# Computed Substitutions in a Nanobody Against a SPOR Domain-Containing Protein

## The target surface and the starting binder

The target was a SPOR domain-containing protein from Comamonadaceae, and the sequence below may be one domain of it. SPOR domains are known for binding bacterial peptidoglycan.

Target sequence: MDEAAKAQALLDGKDVSAATPAVEGRFVVQVGAFSDAGKAREARLKVERAGLKTYTQVVETKDGRRTRVRVGPFADRAGADEAVAKLKKLDMSAAVLVL

The nanobody covered a surface with three kinds of ground. A nonpolar patch was built from the target's Val31, Phe34, Ala43, Val84, Leu87 and Met92. Beside it ran two stretches of strand and loop, around Ala33 and from Ser93 to Leu97, whose backbone could pair with a binder. Charged residues lay around these: Asp91 was acidic, while Lys46, Arg66, Arg68, Arg77 and Lys88 were basic.

Starting binder sequence: QVQLVESVGGLVQPGDSLRLSCAASGPDFSKYFMAWFRQVPGKEREFVSHISRSGYEMYADSVEGRFTISRDSAKRTVYLQMNTLAPEDTAAYYCAATRRFVGEPLRAKGYDSWGQGTLVTVSS

The two are predicted to dock like this:
């Protein structure tokens, strides 16, 4: 949880913005995984207009790039569920993932 | 109520590709969230892939980058393109659907219509 832990997280490519402890309840909401960057951007814009901050993760494969669009992280399930309710109003899929 | 029929699966070699299709009969195909699950005997059904009615895709980590879900409203069909198949992909594959908003698309309980399943065997 000190400098060494932050350095290791950076080497592993993990998000260190929160300097997060290993909380079993840490939650994100995934909107989708897109092979089309334009569709990923459209999804992000739609979600952000509803007041939710998004981030992306790019997965490189031999078949090309895939962009995951996610909301969070949330410290608890209630925050994730609130995001899901907003995504429901947008008629979008929402998968709650526990990190 | 939608009825779902999967295409015939098959026996393939490691590294091969196979495309499954799931034909949906009944009204309002465009209103359905669709998914693929798979099951190895003695285990619970495992999430493979999901596509929202607006075309937003999700994948299990084990298949992401190798499998692609798509839908064709004109043919009322959902597809699963499976590339780089490995013996661990051997399973009965099931098509699933629901008209309800899917807050937990990774869980089988979120889907209320199911196909009969089709066997895919990847030789070891």

Residues were numbered sequentially along each chain, not by an antibody scheme. In the starting model, the binder's CDR2 supplied much of the contact. His50 met target Ser93, Arg53 paired with Asp91, Tyr56 lay on the nonpolar patch, and Glu57 formed a backbone hydrogen bond with Ala33. In CDR3, Phe101 packed on Val84 and Lys88, Glu104 paired with Arg77, and Pro105 packed on Ala94 and Ala95. Framework residues Asp61 and Glu64 formed salt bridges with Arg68.

All structures and changes in binding described here were computed by a prediction model; none was measured in a laboratory. Each candidate was compared with the baseline, the best design up to that point.

## Arg53Phe

This candidate replaced Arg53 in CDR2, whose positive side chain formed a salt bridge with the target's Asp91. By prediction, Arg53Phe was a loser for binding the target, and the baseline stood. The position of Phe53 was not modelled reliably. The likely reason was charge: phenylalanine has none with which to pair with Asp91.

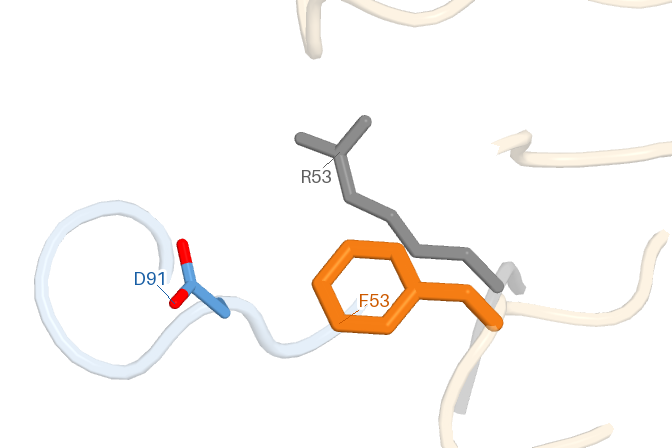
Close-up of Arg53Phe, with the old side chain in gray, the new one in orange and target residue Asp91 in blue. In every panel, a dashed line is a polar contact in that particular model; only those that persist from model to model count as bonds in the text.

## Ser54Lys

Ser54, the neighboring CDR2 residue, made only slight contact with target Asp91. For binding to the target, Ser54Lys was predicted to be inconsequential, and the baseline kept Ser54. Lys54 formed a salt bridge with Asp91 but also sat near the target's Lys46, while the binder's Leu106 gained packing on Ala95. Attraction to Asp91 may have been offset by repulsion from Lys46.

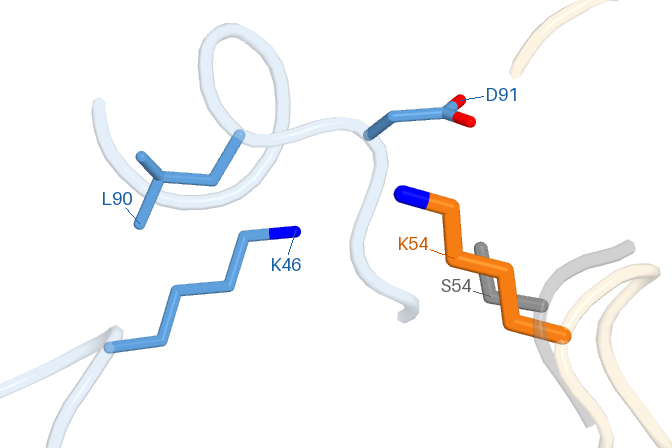
Close-up of Ser54Lys with target residues Lys46, Leu90 and Asp91.

## Gly103Lys/Leu106Val

Both substitutions fell in CDR3. Gly103 lightly touched the target's Ala94, Ala95 and Val96, and Leu106 lightly touched Ala95 and Leu97. If Gly103Lys/Leu106Val were made, binding of this binder to the target would probably be compromised, so the baseline was retained. Neither new side chain was placed with confidence. A charged lysine may have suited these small, nonpolar neighbors poorly, but the pair could not be separated.

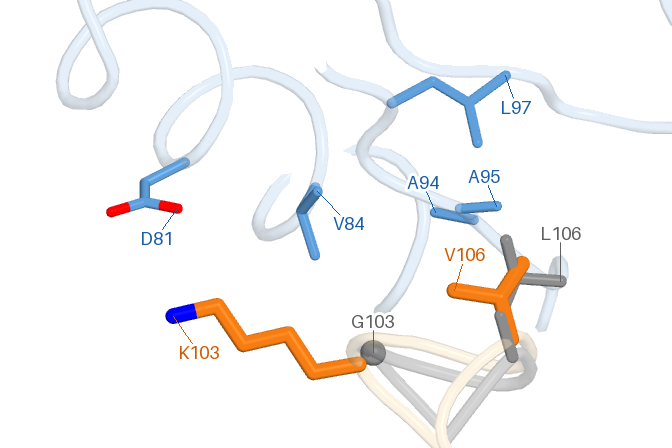
Close-up of Gly103Lys/Leu106Val with target residues Asp81, Val84, Ala94, Ala95 and Leu97.

## Ser54Lys/Pro105Val

This candidate combined the lysine at position 54 with a change at Pro105, a CDR3 residue packed on target Ala94 and Ala95. Predicted outcome for Ser54Lys/Pro105Val: gain of affinity. It became the new baseline. Val105 kept the packing on both alanines, while Lys54 only grazed Asp91. Elsewhere, Phe101 gained contact with Leu87, and Leu106 with Ala95. Since Ser54Lys alone had been about neutral, the gain probably depended on Pro105Val, alone or in combination; the contacts did not show why.

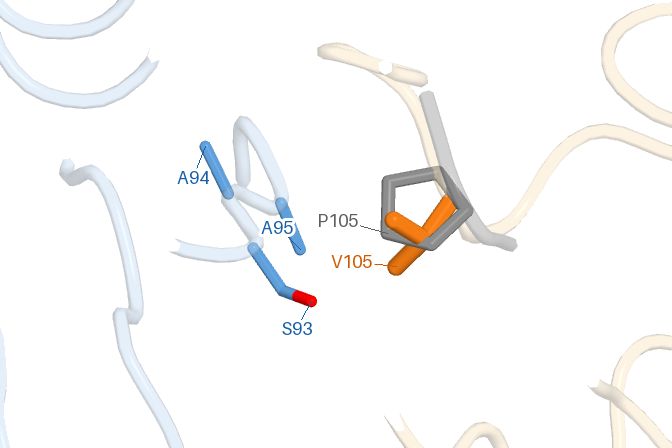
Close-up of Pro105Val with target residues Ser93, Ala94 and Ala95.

## Tyr56Asp

Tyr56 in CDR2 packed on the target's Phe34 and Met92. Tyr56Asp was, by prediction, a loser for binding the target, and the baseline was unchanged. Asp56 kept contact with Phe34 but lost Met92. A small, charged side chain was probably a poor replacement for an aromatic ring on a nonpolar patch.

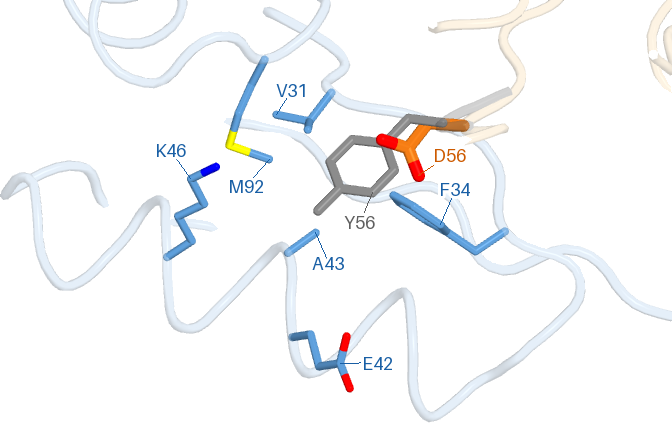
Close-up of Tyr56Asp with target residues Val31, Phe34, Glu42, Ala43, Lys46 and Met92.

## Glu57Trp

Glu57, also in CDR2, joined the target through a hydrogen bond between its backbone and that of Ala33. For binding to the target, Glu57Trp was predicted to be severely harmful, and the baseline stayed in place. Trp57 had no reliable modelled position, so the contacts did not explain the loss directly. Its bulk may have been hard to accommodate so close to the target backbone.

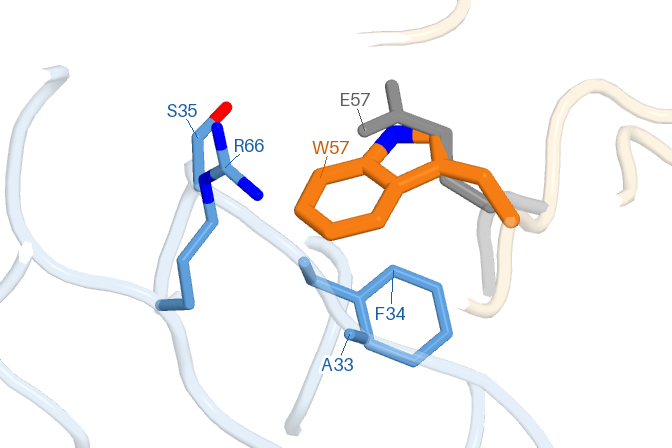
Close-up of Glu57Trp with target residues Ala33, Phe34, Ser35 and Arg66.

## Lys54Thr/Tyr56Ser/Glu57Val

Three CDR2 residues changed together. In the baseline, Lys54 grazed target Asp91, Tyr56 packed on Phe34 and Met92, and Glu57 held its backbone bond with Ala33. If Lys54Thr/Tyr56Ser/Glu57Val were made, binding of this binder to the target would probably be compromised; the baseline was kept.

Thr54 made no lasting contact, and Ser56 reached only Phe34. Val57 preserved the backbone bond and added packing on Ala33. Farther away, Phe101 lost Leu87, and Glu104 came near the like-charged Asp81. Serine's small size may have cost nonpolar contact, though no single substitution could be blamed.

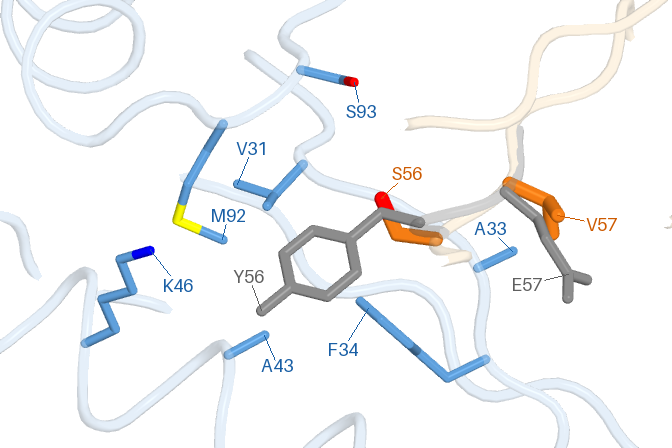
Close-up of Tyr56Ser and Glu57Val with target residues Val31, Ala33, Phe34, Ala43, Lys46, Met92 and Ser93.

## Glu104Gln

Glu104 in CDR3 formed a salt bridge with the target's Arg77. Predicted outcome for Glu104Gln: gain of affinity. This candidate became the baseline. The salt bridge disappeared, and the Gln104 side chain instead formed a hydrogen bond to the backbone of Val96. Met58 also gained packing on Gln30. The neutral, polar amide apparently suited this backbone site better than a charged group did.

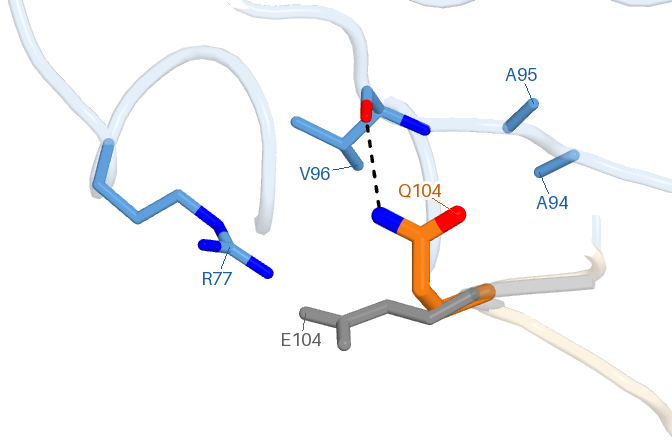
Close-up of Glu104Gln with target residues Arg77, Ala94, Ala95 and Val96.

## Phe101Trp/Gln104Met

Phe101 packed on the target's Val84, Leu87, Lys88 and Met92, while the Gln104 side chain bonded to the backbone of Val96. Phe101Trp/Gln104Met was a predicted loser for binding the target, leaving the baseline as it was.

Trp101 packed on Val84, Lys88 and Asp91, and its side chain formed a hydrogen bond to the backbone of Met92. Met104 made no steady contact. Lys54 gained a hydrogen bond to the backbone of Leu90, but Met58 lost Gln30 and Val105 lost a backbone bond with Ala94. Methionine could not replace glutamine's side-chain hydrogen bond, a likely contributor whose share was unknown.

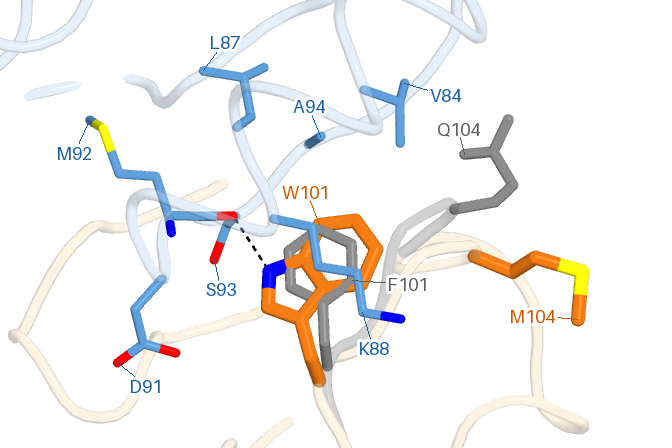
Close-up of Phe101Trp/Gln104Met with target residues Val84, Leu87, Lys88, Asp91, Met92, Ser93 and Ala94.

## Tyr56Met/Phe101Ile

This candidate changed two aromatic residues. Tyr56 packed on the target's Phe34, Ala43 and Met92; Phe101 packed on Val84, Leu87, Lys88 and Met92. For binding to the target, Tyr56Met/Phe101Ile was predicted to be harmful, and the baseline held. Met56 kept Phe34 and Met92, but Ile101 retained only a slight touch on Lys88. Met58 also lost Gln30. The loss of aromatic surface was a plausible cause, with the two contributions unresolved.

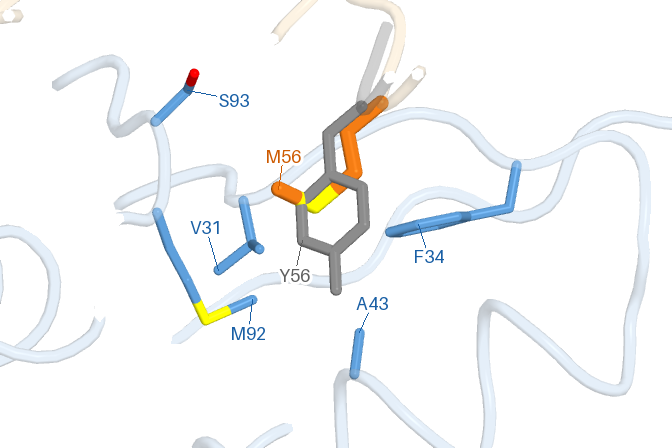
Close-up of Tyr56Met with target residues Val31, Phe34, Ala43, Met92 and Ser93.

## Tyr56Phe

This substitution removed only the hydroxyl group of Tyr56, leaving the aromatic ring that packed on target Phe34, Ala43 and Met92. If Tyr56Phe were made, binding of this binder to the target would probably be compromised, so Tyr56 remained in the baseline. Phe56 packed on the same three residues. The hydroxyl therefore seemed to matter, but the contacts did not reveal how.

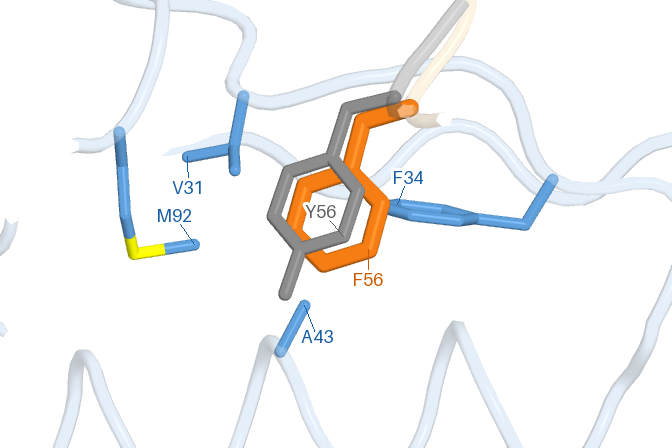
Close-up of Tyr56Phe with target residues Val31, Phe34, Ala43 and Met92.

## His50Asn

His50 in CDR2 both packed on the target's Ser93 and formed a hydrogen bond to it. Predicted outcome for His50Asn: loss of affinity. The baseline did not change. Asn50 made only passing contact with Ser93. Although asparagine is polar, its smaller side chain probably met the serine less well.

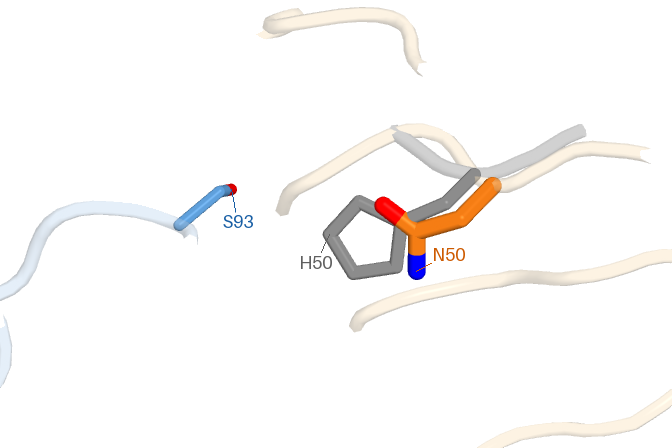
Close-up of His50Asn with target residue Ser93.

## Phe33Tyr

Phe33, in CDR1, lay lightly against target Asp91 and Ser93. Phe33Tyr was predicted to be neutral for binding the target, and the baseline kept phenylalanine. Tyr33 gained a hydrogen bond to Asp91, while Met58 lost its packing on Gln30. The added polar contact may have been balanced by that loss.

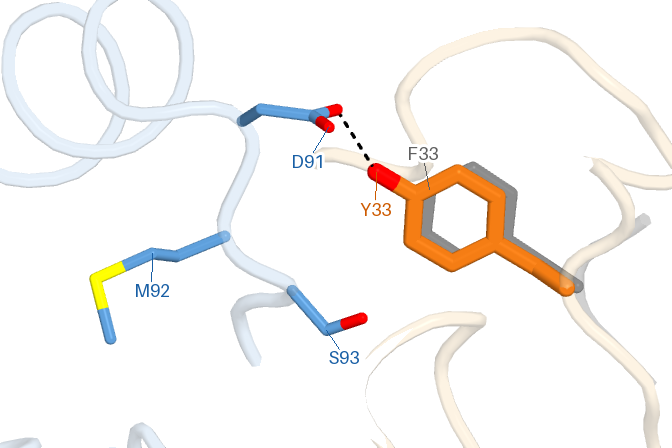
Close-up of Phe33Tyr with target residues Asp91, Met92 and Ser93.

## Gly110Ser

Gly110 sat in CDR3 but made no steady contact with the target. For binding to the target, Gly110Ser was predicted to be highly beneficial, and it entered the baseline. Ser110 did not touch the target either. Phe33 gained packing on Ser93, and Val102 gained a backbone hydrogen bond with Ala94, while Met58 lost Ser93. Serine is less flexible than glycine, so an indirect effect on the loop was possible, but the contacts did not prove it.

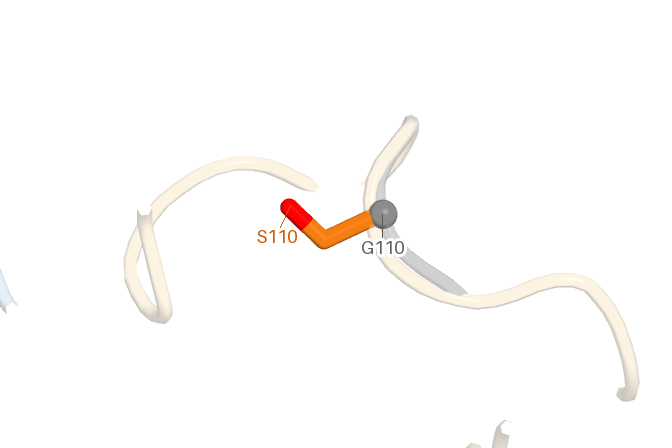
Close-up of Gly110Ser, with no target residue close enough to be drawn.

## Tyr56Gln/Phe101Arg/Gly103Ser

Here Tyr56 packed on the target's Val31, Phe34, Ala43 and Met92, Phe101 on Val84, Leu87, Lys88 and Met92, and Gly103 lightly touched Val84 and Ala94 to Val96. If Tyr56Gln/Phe101Arg/Gly103Ser were made, binding of this binder to the target would probably be compromised; the baseline remained.

Gln56 bonded through its side chain to the backbones of Val31 and Ser93 and packed on Phe34, Met92 and Ser93. Arg101 formed a salt bridge with Asp91 and packed on it and Lys88. Ser103 only brushed Val84 and Ala94. Met58 regained Ser93, but Phe33 lost it, and Val102 lost its bond with Ala94. The new polar contacts probably did not repay the lost nonpolar ones, though the three effects were inseparable.

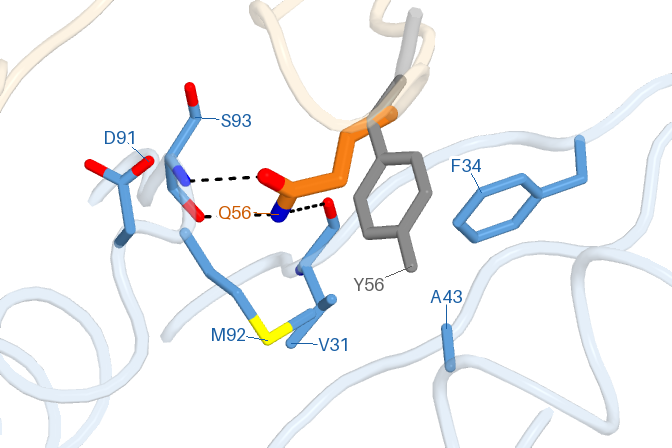
Close-up of Tyr56Gln with target residues Val31, Phe34, Ala43, Asp91, Met92 and Ser93.

## Arg53Lys/Phe101Trp

Arg53 formed its salt bridge with target Asp91, and Phe101 packed on Val84, Leu87, Lys88 and Met92. Predicted outcome for Arg53Lys/Phe101Trp: loss of affinity. The baseline was retained. Lys53 preserved the salt bridge. Trp101 packed on Val84, Lys88 and Asp91, and its side chain bonded to the backbone of Met92, but packing on Leu87 was gone. Lys54 also lost its packing on Asp91. Tryptophan's larger size may have fitted this patch less well, although the pair left that unproven.

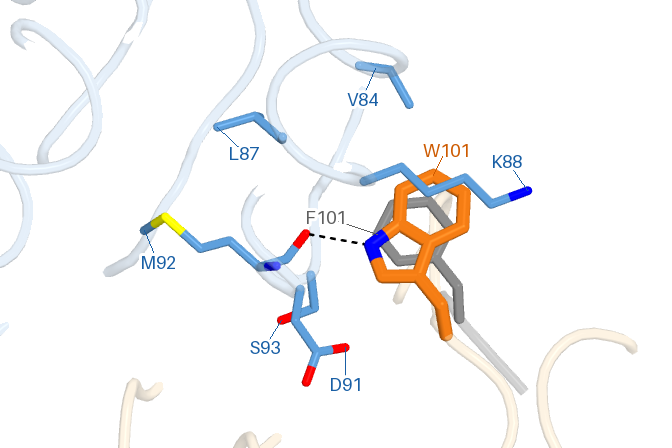
Close-up of Phe101Trp with target residues Val84, Leu87, Lys88, Asp91, Met92 and Ser93.

## Lys54Arg/Met58Leu/Phe101Tyr

Lys54 packed on target Asp91 near the like-charged Lys46. Met58 packed on Gln30, Val31, Gly32 and Ala94, and Phe101 on Val84, Leu87, Lys88 and Met92. Lys54Arg/Met58Leu/Phe101Tyr was a predicted winner for binding the target and became the baseline.

Arg54 formed a salt bridge with Asp91, still near Lys46. Leu58 kept all its contacts except Ala94. Tyr101 kept the nonpolar packing, added Ser93, and used its side chain to bond to the backbones of Lys88 and Met92. Tyrosine's combination of aromatic ring and polar hydroxyl probably helped, but the gain belonged to the set.

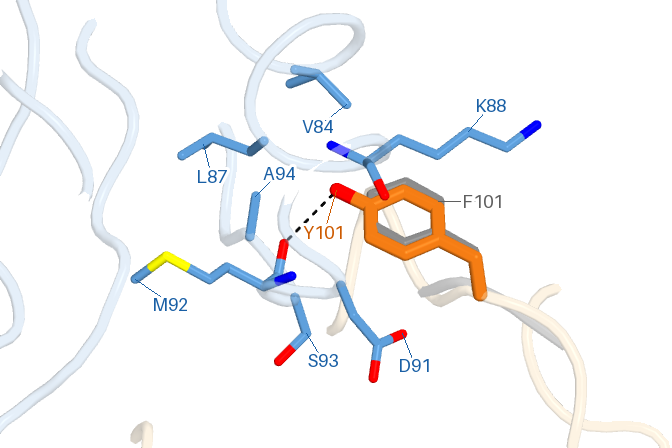
Close-up of Phe101Tyr with target residues Val84, Leu87, Lys88, Asp91, Met92, Ser93 and Ala94.

## Arg54Ile/Glu57Met/Tyr101Asn

Arg54 was paired with target Asp91. Glu57 combined its backbone bond to Ala33 with a salt bridge to Arg66, and Tyr101 packed on Val84, Leu87, Lys88, Met92 and Ser93 while bonding to two backbone sites. For binding to the target, Arg54Ile/Glu57Met/Tyr101Asn was predicted to be severely harmful, and the baseline survived.

Ile54 only skimmed Lys46. Met57 kept the backbone bond alone. Asn101 packed only on Lys88, with hydrogen bonds from its backbone to Lys88 and from its side chain to the backbone of Met92. Tyr56, Leu58 and Gly103 gained contacts with Val31, Ala94 and Ala94, respectively, but His50 lost packing on Ser93, Tyr59 lost Arg66, and Val102 lost its bond with Ala94. The loss of two charge pairs and an aromatic ring plausibly contributed, in unknown proportions.

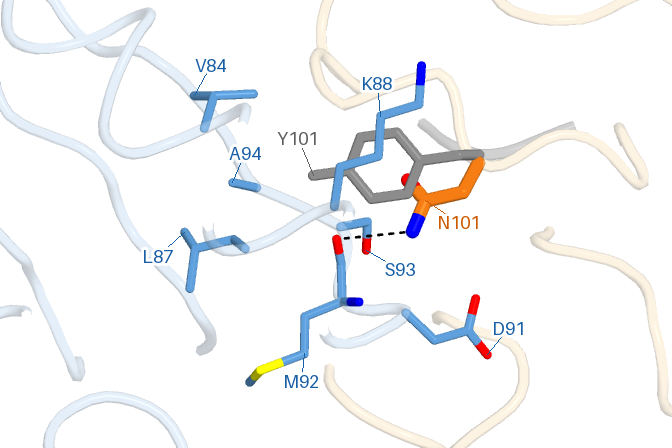
Close-up of Tyr101Asn with target residues Val84, Leu87, Lys88, Asp91, Met92, Ser93 and Ala94.

## Arg54Gly/Gln104Val/Val105Leu

Arg54 held Asp91 on the target, the Gln104 side chain bonded to the backbone of Val96, and Val105 packed on Ala94 and Ala95 while sharing a backbone bond with Ala94. If Arg54Gly/Gln104Val/Val105Leu were made, binding of this binder to the target would probably be badly compromised, so the baseline stood. None of the three new residues was placed reliably, so the contacts could not explain the drop. Glycine and valine did, however, remove a charge and a polar side chain that had been in use.

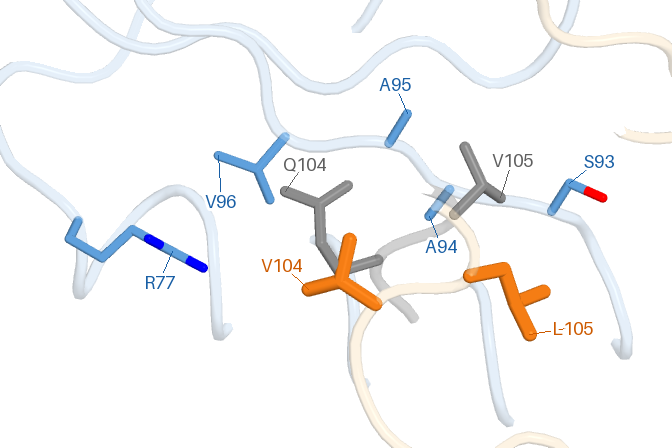
Close-up of Gln104Val and Val105Leu with target residues Arg77, Ser93, Ala94, Ala95 and Val96.

## The best design

The best candidate overall was the one that introduced Lys54Arg/Met58Leu/Phe101Tyr. Relative to the starting binder, it carried Ser54Arg, Met58Leu, Phe101Tyr, Glu104Gln, Pro105Val and Gly110Ser. It was predicted to bind far better than the start, with a confidently modelled interface.

Final binder sequence: QVQLVESVGGLVQPGDSLRLSCAASGPDFSKYFMAWFRQVPGKEREFVSHISRRGYELYADSVEGRFTISRDSAKRTVYLQMNTLAPEDTAAYYCAATRRYVGQVLRAKSYDSWGQGTLVTVSS

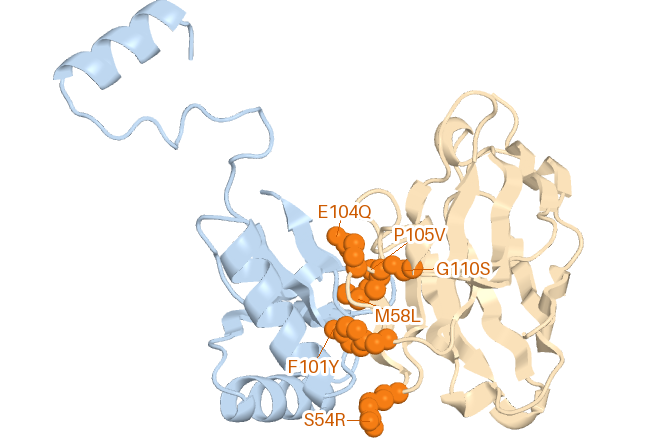
The whole final complex, with the target in pale blue, the binder in pale orange and the side chains that differ from the start as orange spheres.

## What this target wants from a binder

The predictions favored an aromatic anchor on the target's nonpolar patch. Tyrosine was best at position 56: aspartate and phenylalanine each lost alone, and serine, methionine and glutamine appeared only in losing combinations. At position 101, phenylalanine served well and tyrosine arrived with a gain. Tryptophan, isoleucine, arginine and asparagine there all belonged to losing sets, so the case against each was suggestive.

Near Asp91, positive charge was favored. Arg53 was clearly preferred to phenylalanine, while lysine kept the salt bridge but was tested only beside a second change. At position 54, lysine alone was neutral and arginine came with a gain, perhaps because nearby Lys46 limits the benefit of charge.

Along the target's backbone, the predictions favored Gln104 over glutamate, and Val105 looked suitable beside Ala94 and Ala95. Position 57 needed a residue that preserved the bond to Ala33; tryptophan was strongly disfavored. His50 suited Ser93 better than asparagine did.

Gly110Ser showed that a residue without target contact can still matter in the predictions. The main things to avoid were uncharged side chains at position 53, loss of the Tyr56 ring or its hydroxyl, and bulk at position 57.